# Fitting a minibinder to a response regulator

A tyrosine stands out from a helix on the target, a response regulator from Hyphomicrobiales, shown here possibly as a single domain. Hydrophobic and basic side chains follow it along the helix, and a loop lies alongside. The binder is a helical protein of 67 residues. All structures and outcomes here are computed, so they are plausible but untested.

Target sequence: MRTIDMSALSVLVADPNPYMVKIIRAMLRGYGITTIHEATDGAVALEAFKIHNVDIAIVDYALTTLNGIELTELLRGDEGSAHRYVPIIMLSAYTEKKRVVTARDAGITEFLRKPLCARDLYMRLLEVIENPRPFVQSAKYFGPDRRRQPDSNYADIERRAENTDDGFDSIHA

Starting binder: SEEQAELRKEALELLEEIEKRFSGEDGEEVIKALNEFAQAFQQAENPKEAVKELKEFLEELEEEEEQ

Predicted starting complex, target first:
């Protein structure tokens, strides 16, 4: 299944449920990733970026203290730090278009629906590693380029949300 | 095949033991993710890793119950 060696990656896992953190850790270990930092709230997650090199962050939407959106906004707004460029995969059981749009506006890289599937997580990690998006900056946004990506699980979520009158994204997978 | 079949049986027994400790919707997310994890690693010919991780998971649950 693997097309690259993931063993050198440093990954942060942030989920308010400590059992979900353990399961995601087990999945990552199965992909060959051995440097894994764990957090069960947003403040601990933010501190991990100050202490460790984090190549990719996997972040639950509903973190406590700082939720996943607030954490992302803080990272993207930290102009003096390299971690403002960190790829962020956001996990959520809630996939309404407004939540997906809010996450994208905060600067996440990918959105992944719970319940987790080890294969889907692997494929999202692979996408982030092999096809990194350039970062763009405007007066209101700093983060990965938000334009349409083919074959994205995220496109399926946006398609459902787009059937409301939001009109923000037009991508359908 | 005999060794892999034994490991798959052990993984299922560990999953059953873990599932007893979770109930309701709060536990369902965890159990679904655990089942997906075990299934993926057995299919990828890593049943030893699946058993190892399930054992660690169960041990951590038992430690938390004692505290």

Each design changes the parent sequence, meaning the best binder so far. Changes come in pairs, so neither can be judged alone.

## Design 1

Problem: What happens with Ala33Val in the binder's second helix and Glu60Phe in its third?

Solution: The pair is predicted to be severely damaging. In the parent, Ala33 rests against target Met20 and Ile23, while Glu60 forms salt bridges with target Lys22 and Arg25. Phenylalanine cannot pair with those charges, which may be why no reliable complex emerges. The starting binder remains the parent.

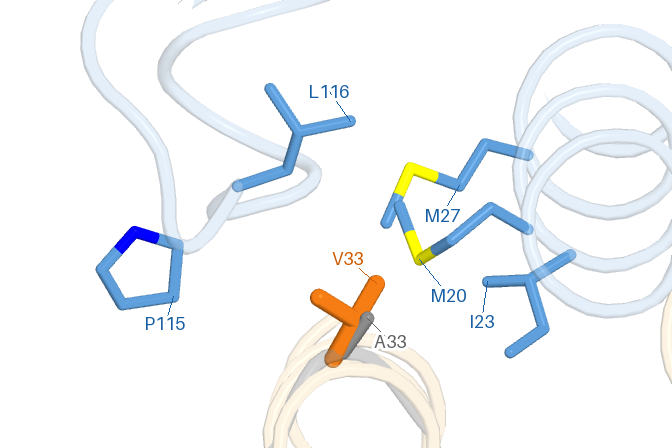
Ala33Val near target Met20, Ile23 and Met27, with the old side chain gray, the new one orange and target residues blue. Only one of the repeated predictions is pictured each time, with dashes for its possible hydrogen bonds; the description keeps to bonds found in a majority of the models.

## Design 2

Problem: How does the binder fare with Val30Pro in the second helix and Ala44Leu in the following loop?

Solution: These changes are predicted to be highly advantageous. Pro30 keeps valine's contacts with target Tyr19 and Met20 but gives up Ile23. Where Ala44 had no lasting contact, leucine lies against target Gly30 and Tyr31, plausibly extending the hydrophobic interface.

Elsewhere, binder Phe22 reaches target Ile23, and binder Glu45 gains a backbone hydrogen bond with target Gly30. The apparent costs are outweighed: binder Ala33, Phe41 and Glu56 lose contacts, and binder Glu29 nears the like charge of target Asp60. This design becomes the parent sequence.

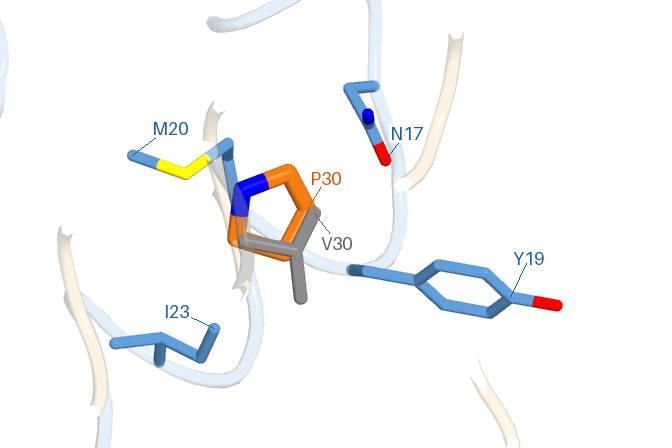
Val30Pro beside target Asn17, Tyr19, Met20 and Ile23.

## Design 3

Problem: What follows from Pro30Ser and Lys32Met, both in the second helix?

Solution: The result is predicted to be very damaging. The binder adopts another pose, in which position 30 has left target Tyr19 and Met20, and position 32 has left target Pro115. Small, polar serine probably covers that greasy patch poorly, though the methionine may also contribute. Neither change is kept.

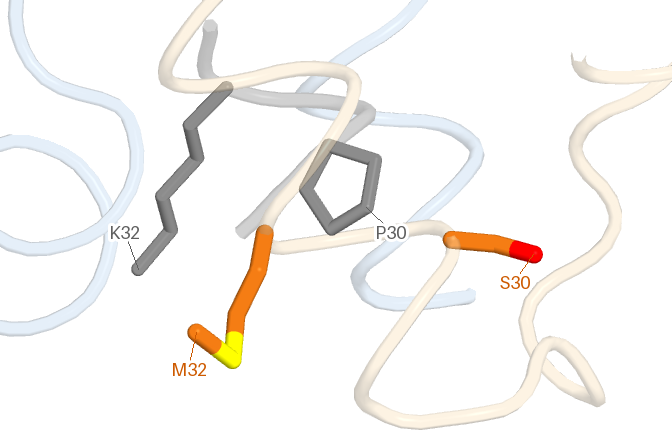
Pro30Ser and Lys32Met, with the old binder laid onto the new pose and no target residue close enough to draw.

## Design 4

Problem: What is the effect of Phe37Gln in the second helix with Leu54Lys in the third?

Solution: Together they are predicted to be severely damaging. The parent's Phe37 covers target Ala26 and Met27, and its Leu54 also meets Ala26. An amide and a charge would be costly to bury against these nonpolar residues, a likely reason the model cannot place the binder with confidence. The parent stands.

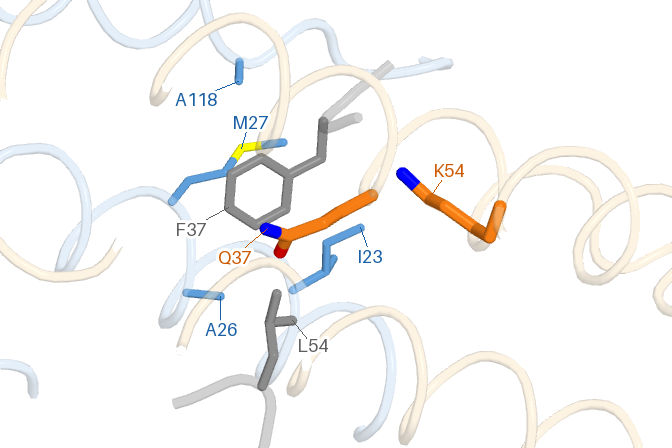
Phe37Gln and Leu54Lys near target Ile23, Ala26 and Met27.

## Design 5

Problem: How do Leu34Phe and Phe37Tyr, a turn apart in the second helix, affect the design?

Solution: This combination is predicted to be heavily damaging, leaving no dependable pose. Binder Leu34 normally sits against target Ile23, and Phe37 against target Ala26 and Met27. The larger residue at 34 may crowd the interface, or tyrosine's hydroxyl may be buried without a partner. Both changes are dropped.

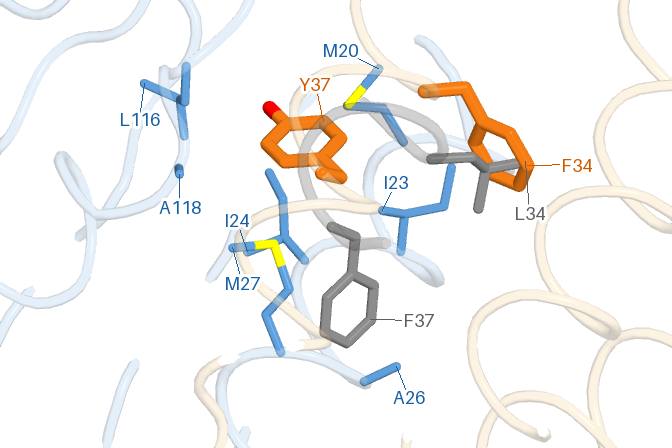
Leu34Phe and Phe37Tyr near target Ile23, Ala26, Met27 and Leu116.

## Design 6

Problem: What comes of Phe22Leu in the loop after the first helix and Phe57Leu in the third helix?

Solution: The swap is predicted to be strongly damaging. Both phenylalanines contact target Tyr19, with Phe22 also touching target Ile23 and Phe57 touching target Lys22. Leucine is hydrophobic too, but lacks a broad, flat face to lay against them, which could explain why the docking becomes uncertain. The parent is retained.

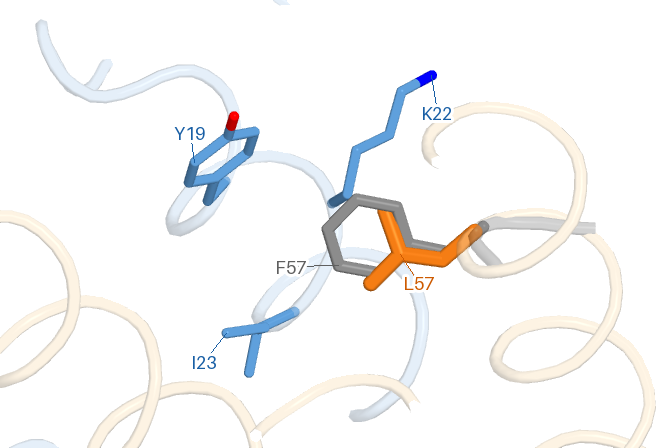
Phe57Leu, laid onto the parent's pose, beside target Tyr19, Lys22 and Ile23.

## Design 7

Problem: Where do Pro30Phe in the second helix and Phe57Ile in the third lead?

Solution: They are predicted to be very damaging, and no credible complex forms. Position 30 has accommodated compact valine and proline beside target Tyr19 and Met20, so phenylalanine may be too bulky. Meanwhile, isoleucine removes the ring that met target Tyr19 and Lys22. The parent is unchanged.

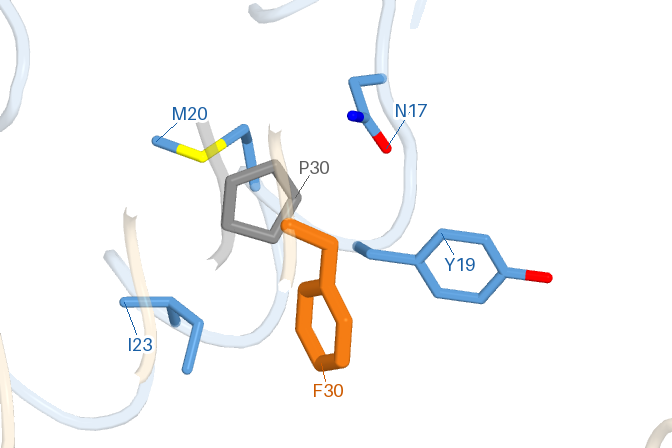
Pro30Phe beside target Asn17, Tyr19, Met20 and Ile23.

## Design 8

Problem: What happens with Leu15Ile in the first helix and Ala33Thr in the second?

Solution: This pair is predicted to be advantageous. Binder position 15 makes no lasting target contact before or after. Thr33 keeps alanine's contact with target Met20 and also reaches Ile23, suggesting that it fills a small gap. Binder Glu29 also no longer sits near target Asp60. Threonine resembles valine in size, so bulk at 33 is unlikely to explain Design 1 by itself. Both changes enter the parent sequence.

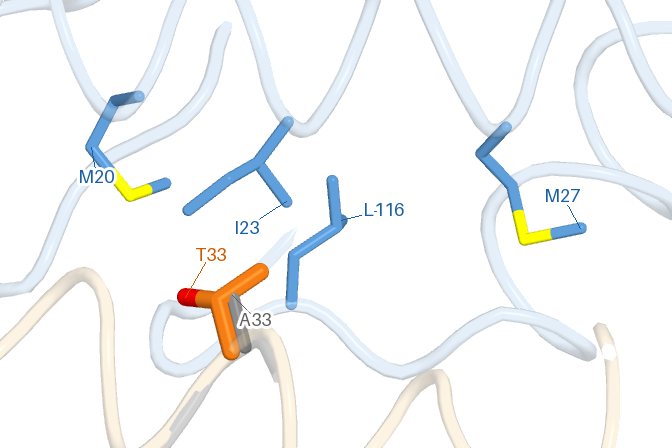
Ala33Thr near target Met20, Ile23, Met27 and Leu116.

## Design 9

Problem: How does the binder respond to Glu36Leu in the second helix and Phe57Ser in the third?

Solution: The changes are predicted to be severely damaging, with no trustworthy pose. Glu36 only grazes target Leu116 and Cys117, whereas Phe57 spans target Tyr19, Lys22 and Ile23. Serine cannot cover that surface, making it the likelier cause. Neither change carries forward.

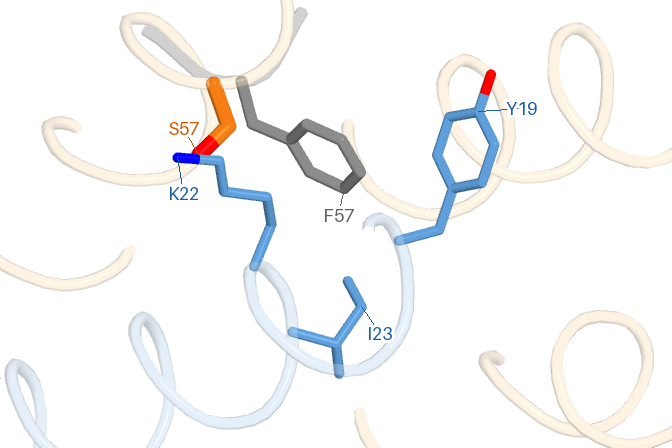
Phe57Ser beside target Tyr19, Lys22 and Ile23.

## Design 10

Problem: What results from Phe22Asn in the first loop and Glu29Arg in the second helix?

Solution: This design is predicted to be greatly damaging to binding. In the parent, Phe22 contacts target Tyr19, and Glu29 lies against target Met20 and forms a salt bridge with Lys114. Arginine might suit nearby target Asp15, but it would repel Lys114, while asparagine gives up the aromatic contact. Either could account for the lack of a reliable complex. The parent stays.

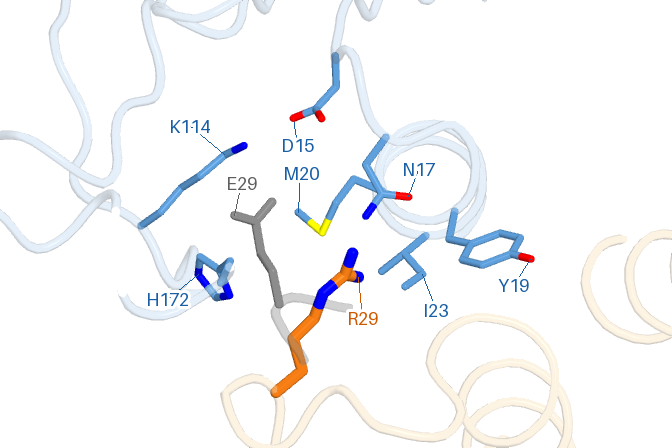
Glu29Arg, laid onto the parent's pose, near target Asp15, Met20 and Lys114.

## Design 11

Problem: What do Ala40Leu in the second helix and Glu53Lys in the third do?

Solution: They are predicted to be strongly damaging, and the binder's placement becomes doubtful. Glu53 lies over target Ala26 and pairs with target Arg25 and Arg29, so lysine probably turns attraction into repulsion. Ala40 just brushes target Ala118, where leucine may or may not fit. The pair is discarded.

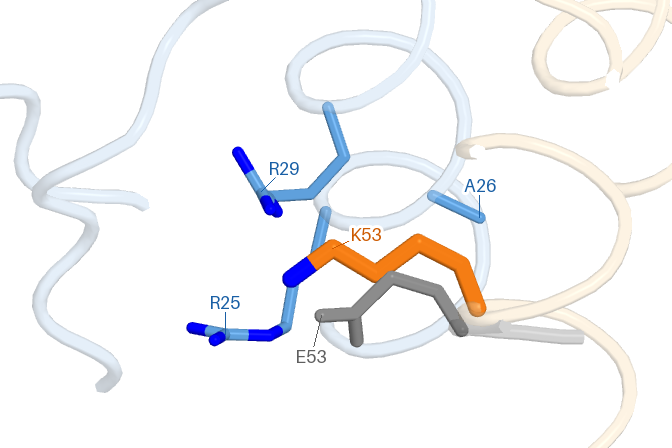
Glu53Lys, laid onto the parent's pose, beside target Arg25, Ala26 and Arg29.

## Design 12

Problem: How do Phe37Asn in the second helix and Glu53Tyr in the third work out?

Solution: Once more, the pair is predicted to be severely damaging. Asparagine removes the hydrophobic ring from target Met27, and tyrosine offers no negative charge to target Arg25 and Arg29. Either loss could explain why no convincing pose is found. The parent holds.

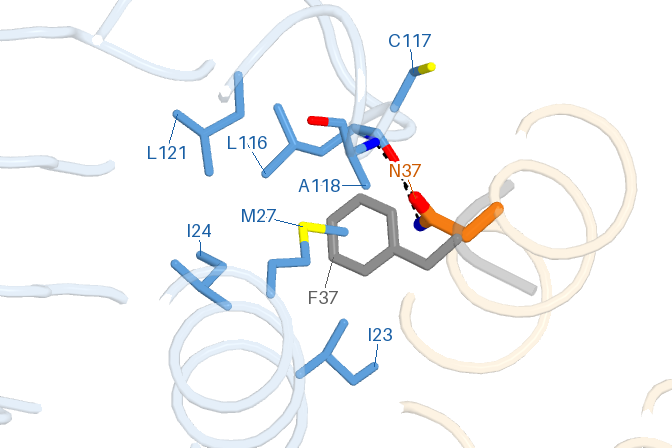
Phe37Asn near target Ile23, Met27, Leu116 and Ala118.

## Design 13

Problem: What is the outcome of Leu44Tyr in the second loop and Leu61Trp in the third helix?

Solution: These substitutions are predicted to be very damaging. Yet Tyr44 keeps leucine's contacts with target Gly30 and Tyr31 and adds Ala118, while Trp61 still meets target Tyr19. The contacts do not explain the result. Both leucines stay.

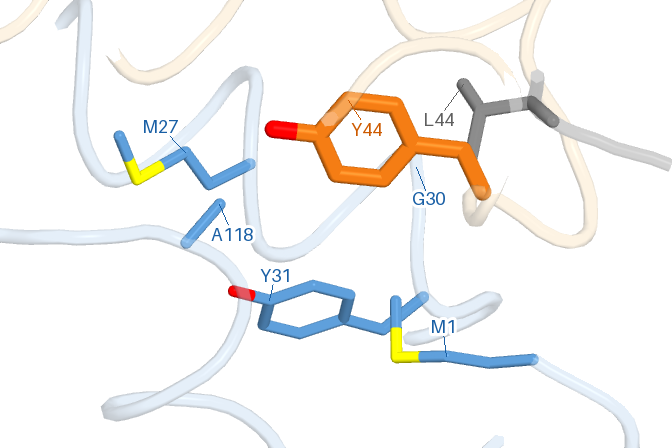
Leu44Tyr near target Gly30, Tyr31 and Ala118.

## Design 14

Problem: What follows from Glu45Asp in the second loop and Glu53Gln in the third helix?

Solution: The pair is predicted to be heavily damaging. Asp45 loses a faint contact with target Thr3. Gln53 loses target Arg25, Ala26 and Arg29, and since glutamine is nearly glutamate's shape, the missing charge is a likely cause. The pose shifts, separating binder Asp26 from target Asn17 and binder Leu54 from target Ala26. The parent is kept.

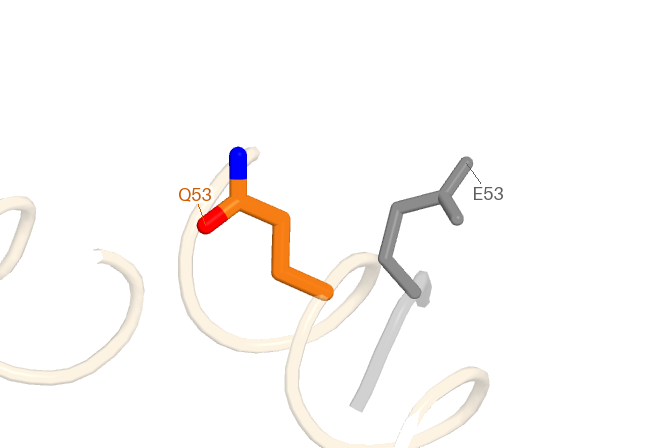
Glu53Gln, with the old binder laid onto the new pose and no target residue close enough to draw.

## Design 15

Problem: How does the design fare with Glu53Asp and Glu64Asp, both in the third helix?

Solution: These changes are predicted to be tolerated, with essentially no net effect. Asp53 preserves the salt bridges to target Arg25 and Arg29 and adds a hydrogen bond to the backbone of target Ala26. Binder Asn46 gains contact with target Gly32, while position 64 has no stable contact in either form. Alongside the lysine, tyrosine and glutamine variants, this suggests that charge matters more than length at 53. With no clear gain, the parent remains.

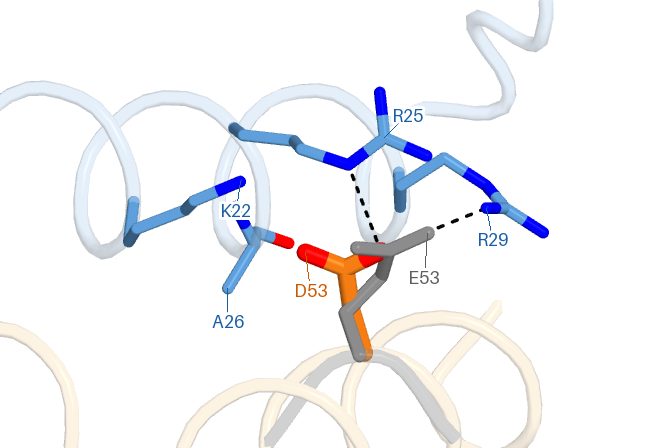
Glu53Asp beside target Arg25, Ala26 and Arg29.

## Design 16

Problem: What happens with Glu49Tyr and Phe57Met, both in the third helix?

Solution: The combination is predicted to be strongly damaging. Tyr49 touches target Arg29 and Gly30 but forfeits glutamate's salt bridge to Arg29. Met57 keeps target Lys22 and Ile23 but loses Tyr19, consistent with a need for the ring.

As the pose shifts, binder Leu44 leaves target Gly30 and binder Glu53 leaves target Arg25. New salt bridges from binder Glu56 and Glu60, and a backbone hydrogen bond from binder Arg21 to target Tyr19, apparently do not compensate. Neither change is adopted.

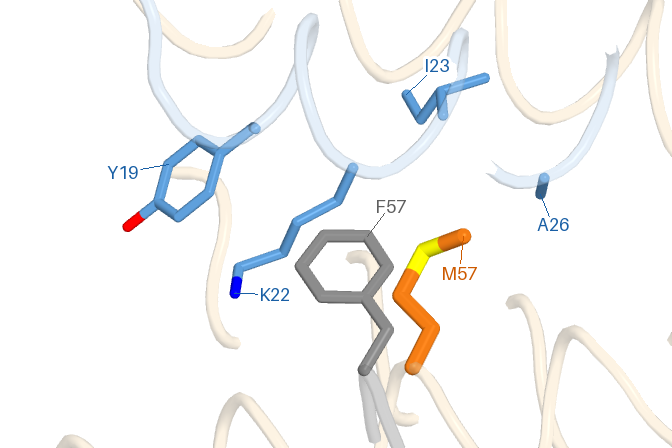
Phe57Met beside target Tyr19, Lys22, Ile23 and Ala26.

## Design 17

Problem: What is the effect of Leu54Val and Glu64Met, both in the third helix?

Solution: They are predicted to be severely damaging, and no reliable pose remains. Glu64 has no lasting target contact in the parent, while Leu54 meets target Ala26. Valine is shorter and less suited to helices, so it may fall short or unsettle the fold, although these few contacts leave the cause unclear. The parent is unchanged.

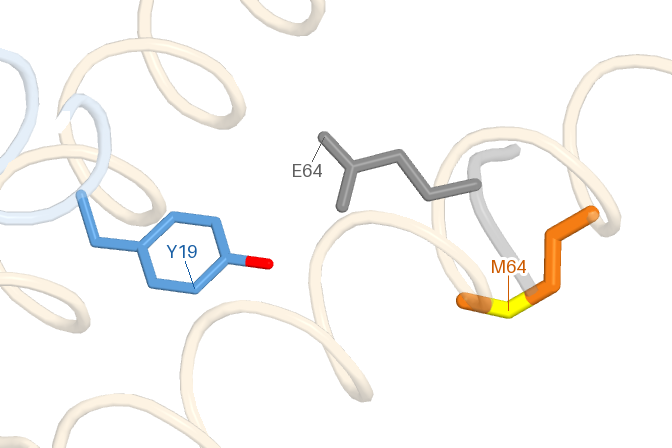
Glu64Met, laid onto the parent's pose, near target Tyr19.

## What this target wants

The best binder is Design 8, which carries Leu15Ile, Val30Pro, Ala33Thr and Ala44Leu. It is predicted to be far better than the start, with a confidently modelled interface.

Final binder: SEEQAELRKEALELIEEIEKRFSGEDGEEPIKTLNEFAQAFQQLENPKEAVKELKEFLEELEEEEEQ

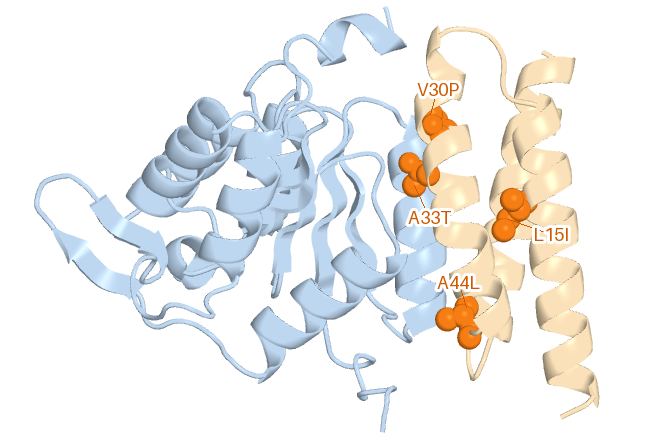
The final complex, with the target pale blue, the binder pale orange and side chains that differ from the start as orange spheres.

The predictions favor a closely fitted hydrophobic center. Around target Tyr19, Met20 and Ile23, the binder does best with phenylalanine at 22 and 57, compact proline at 30, small threonine at 33, and leucine at 34 and 61. Farther along the target helix, binder Phe37 covers Met27, binder Leu54 meets Ala26, and binder Leu44 reaches Gly30 and Tyr31.

Around that center, the predictions favor acidic side chains. Glutamate or aspartate at binder position 53 pairs with target Arg25 and Arg29. Binder glutamates at 29, 49 and 60 pair with target Lys114, Arg29 and Lys22, respectively.

Bearing in mind that every change has a partner, the predictions argue against neutralizing or reversing those charges, replacing the phenylalanines, putting polar residues at 37 or 54, or swapping the interface leucines for larger aromatics.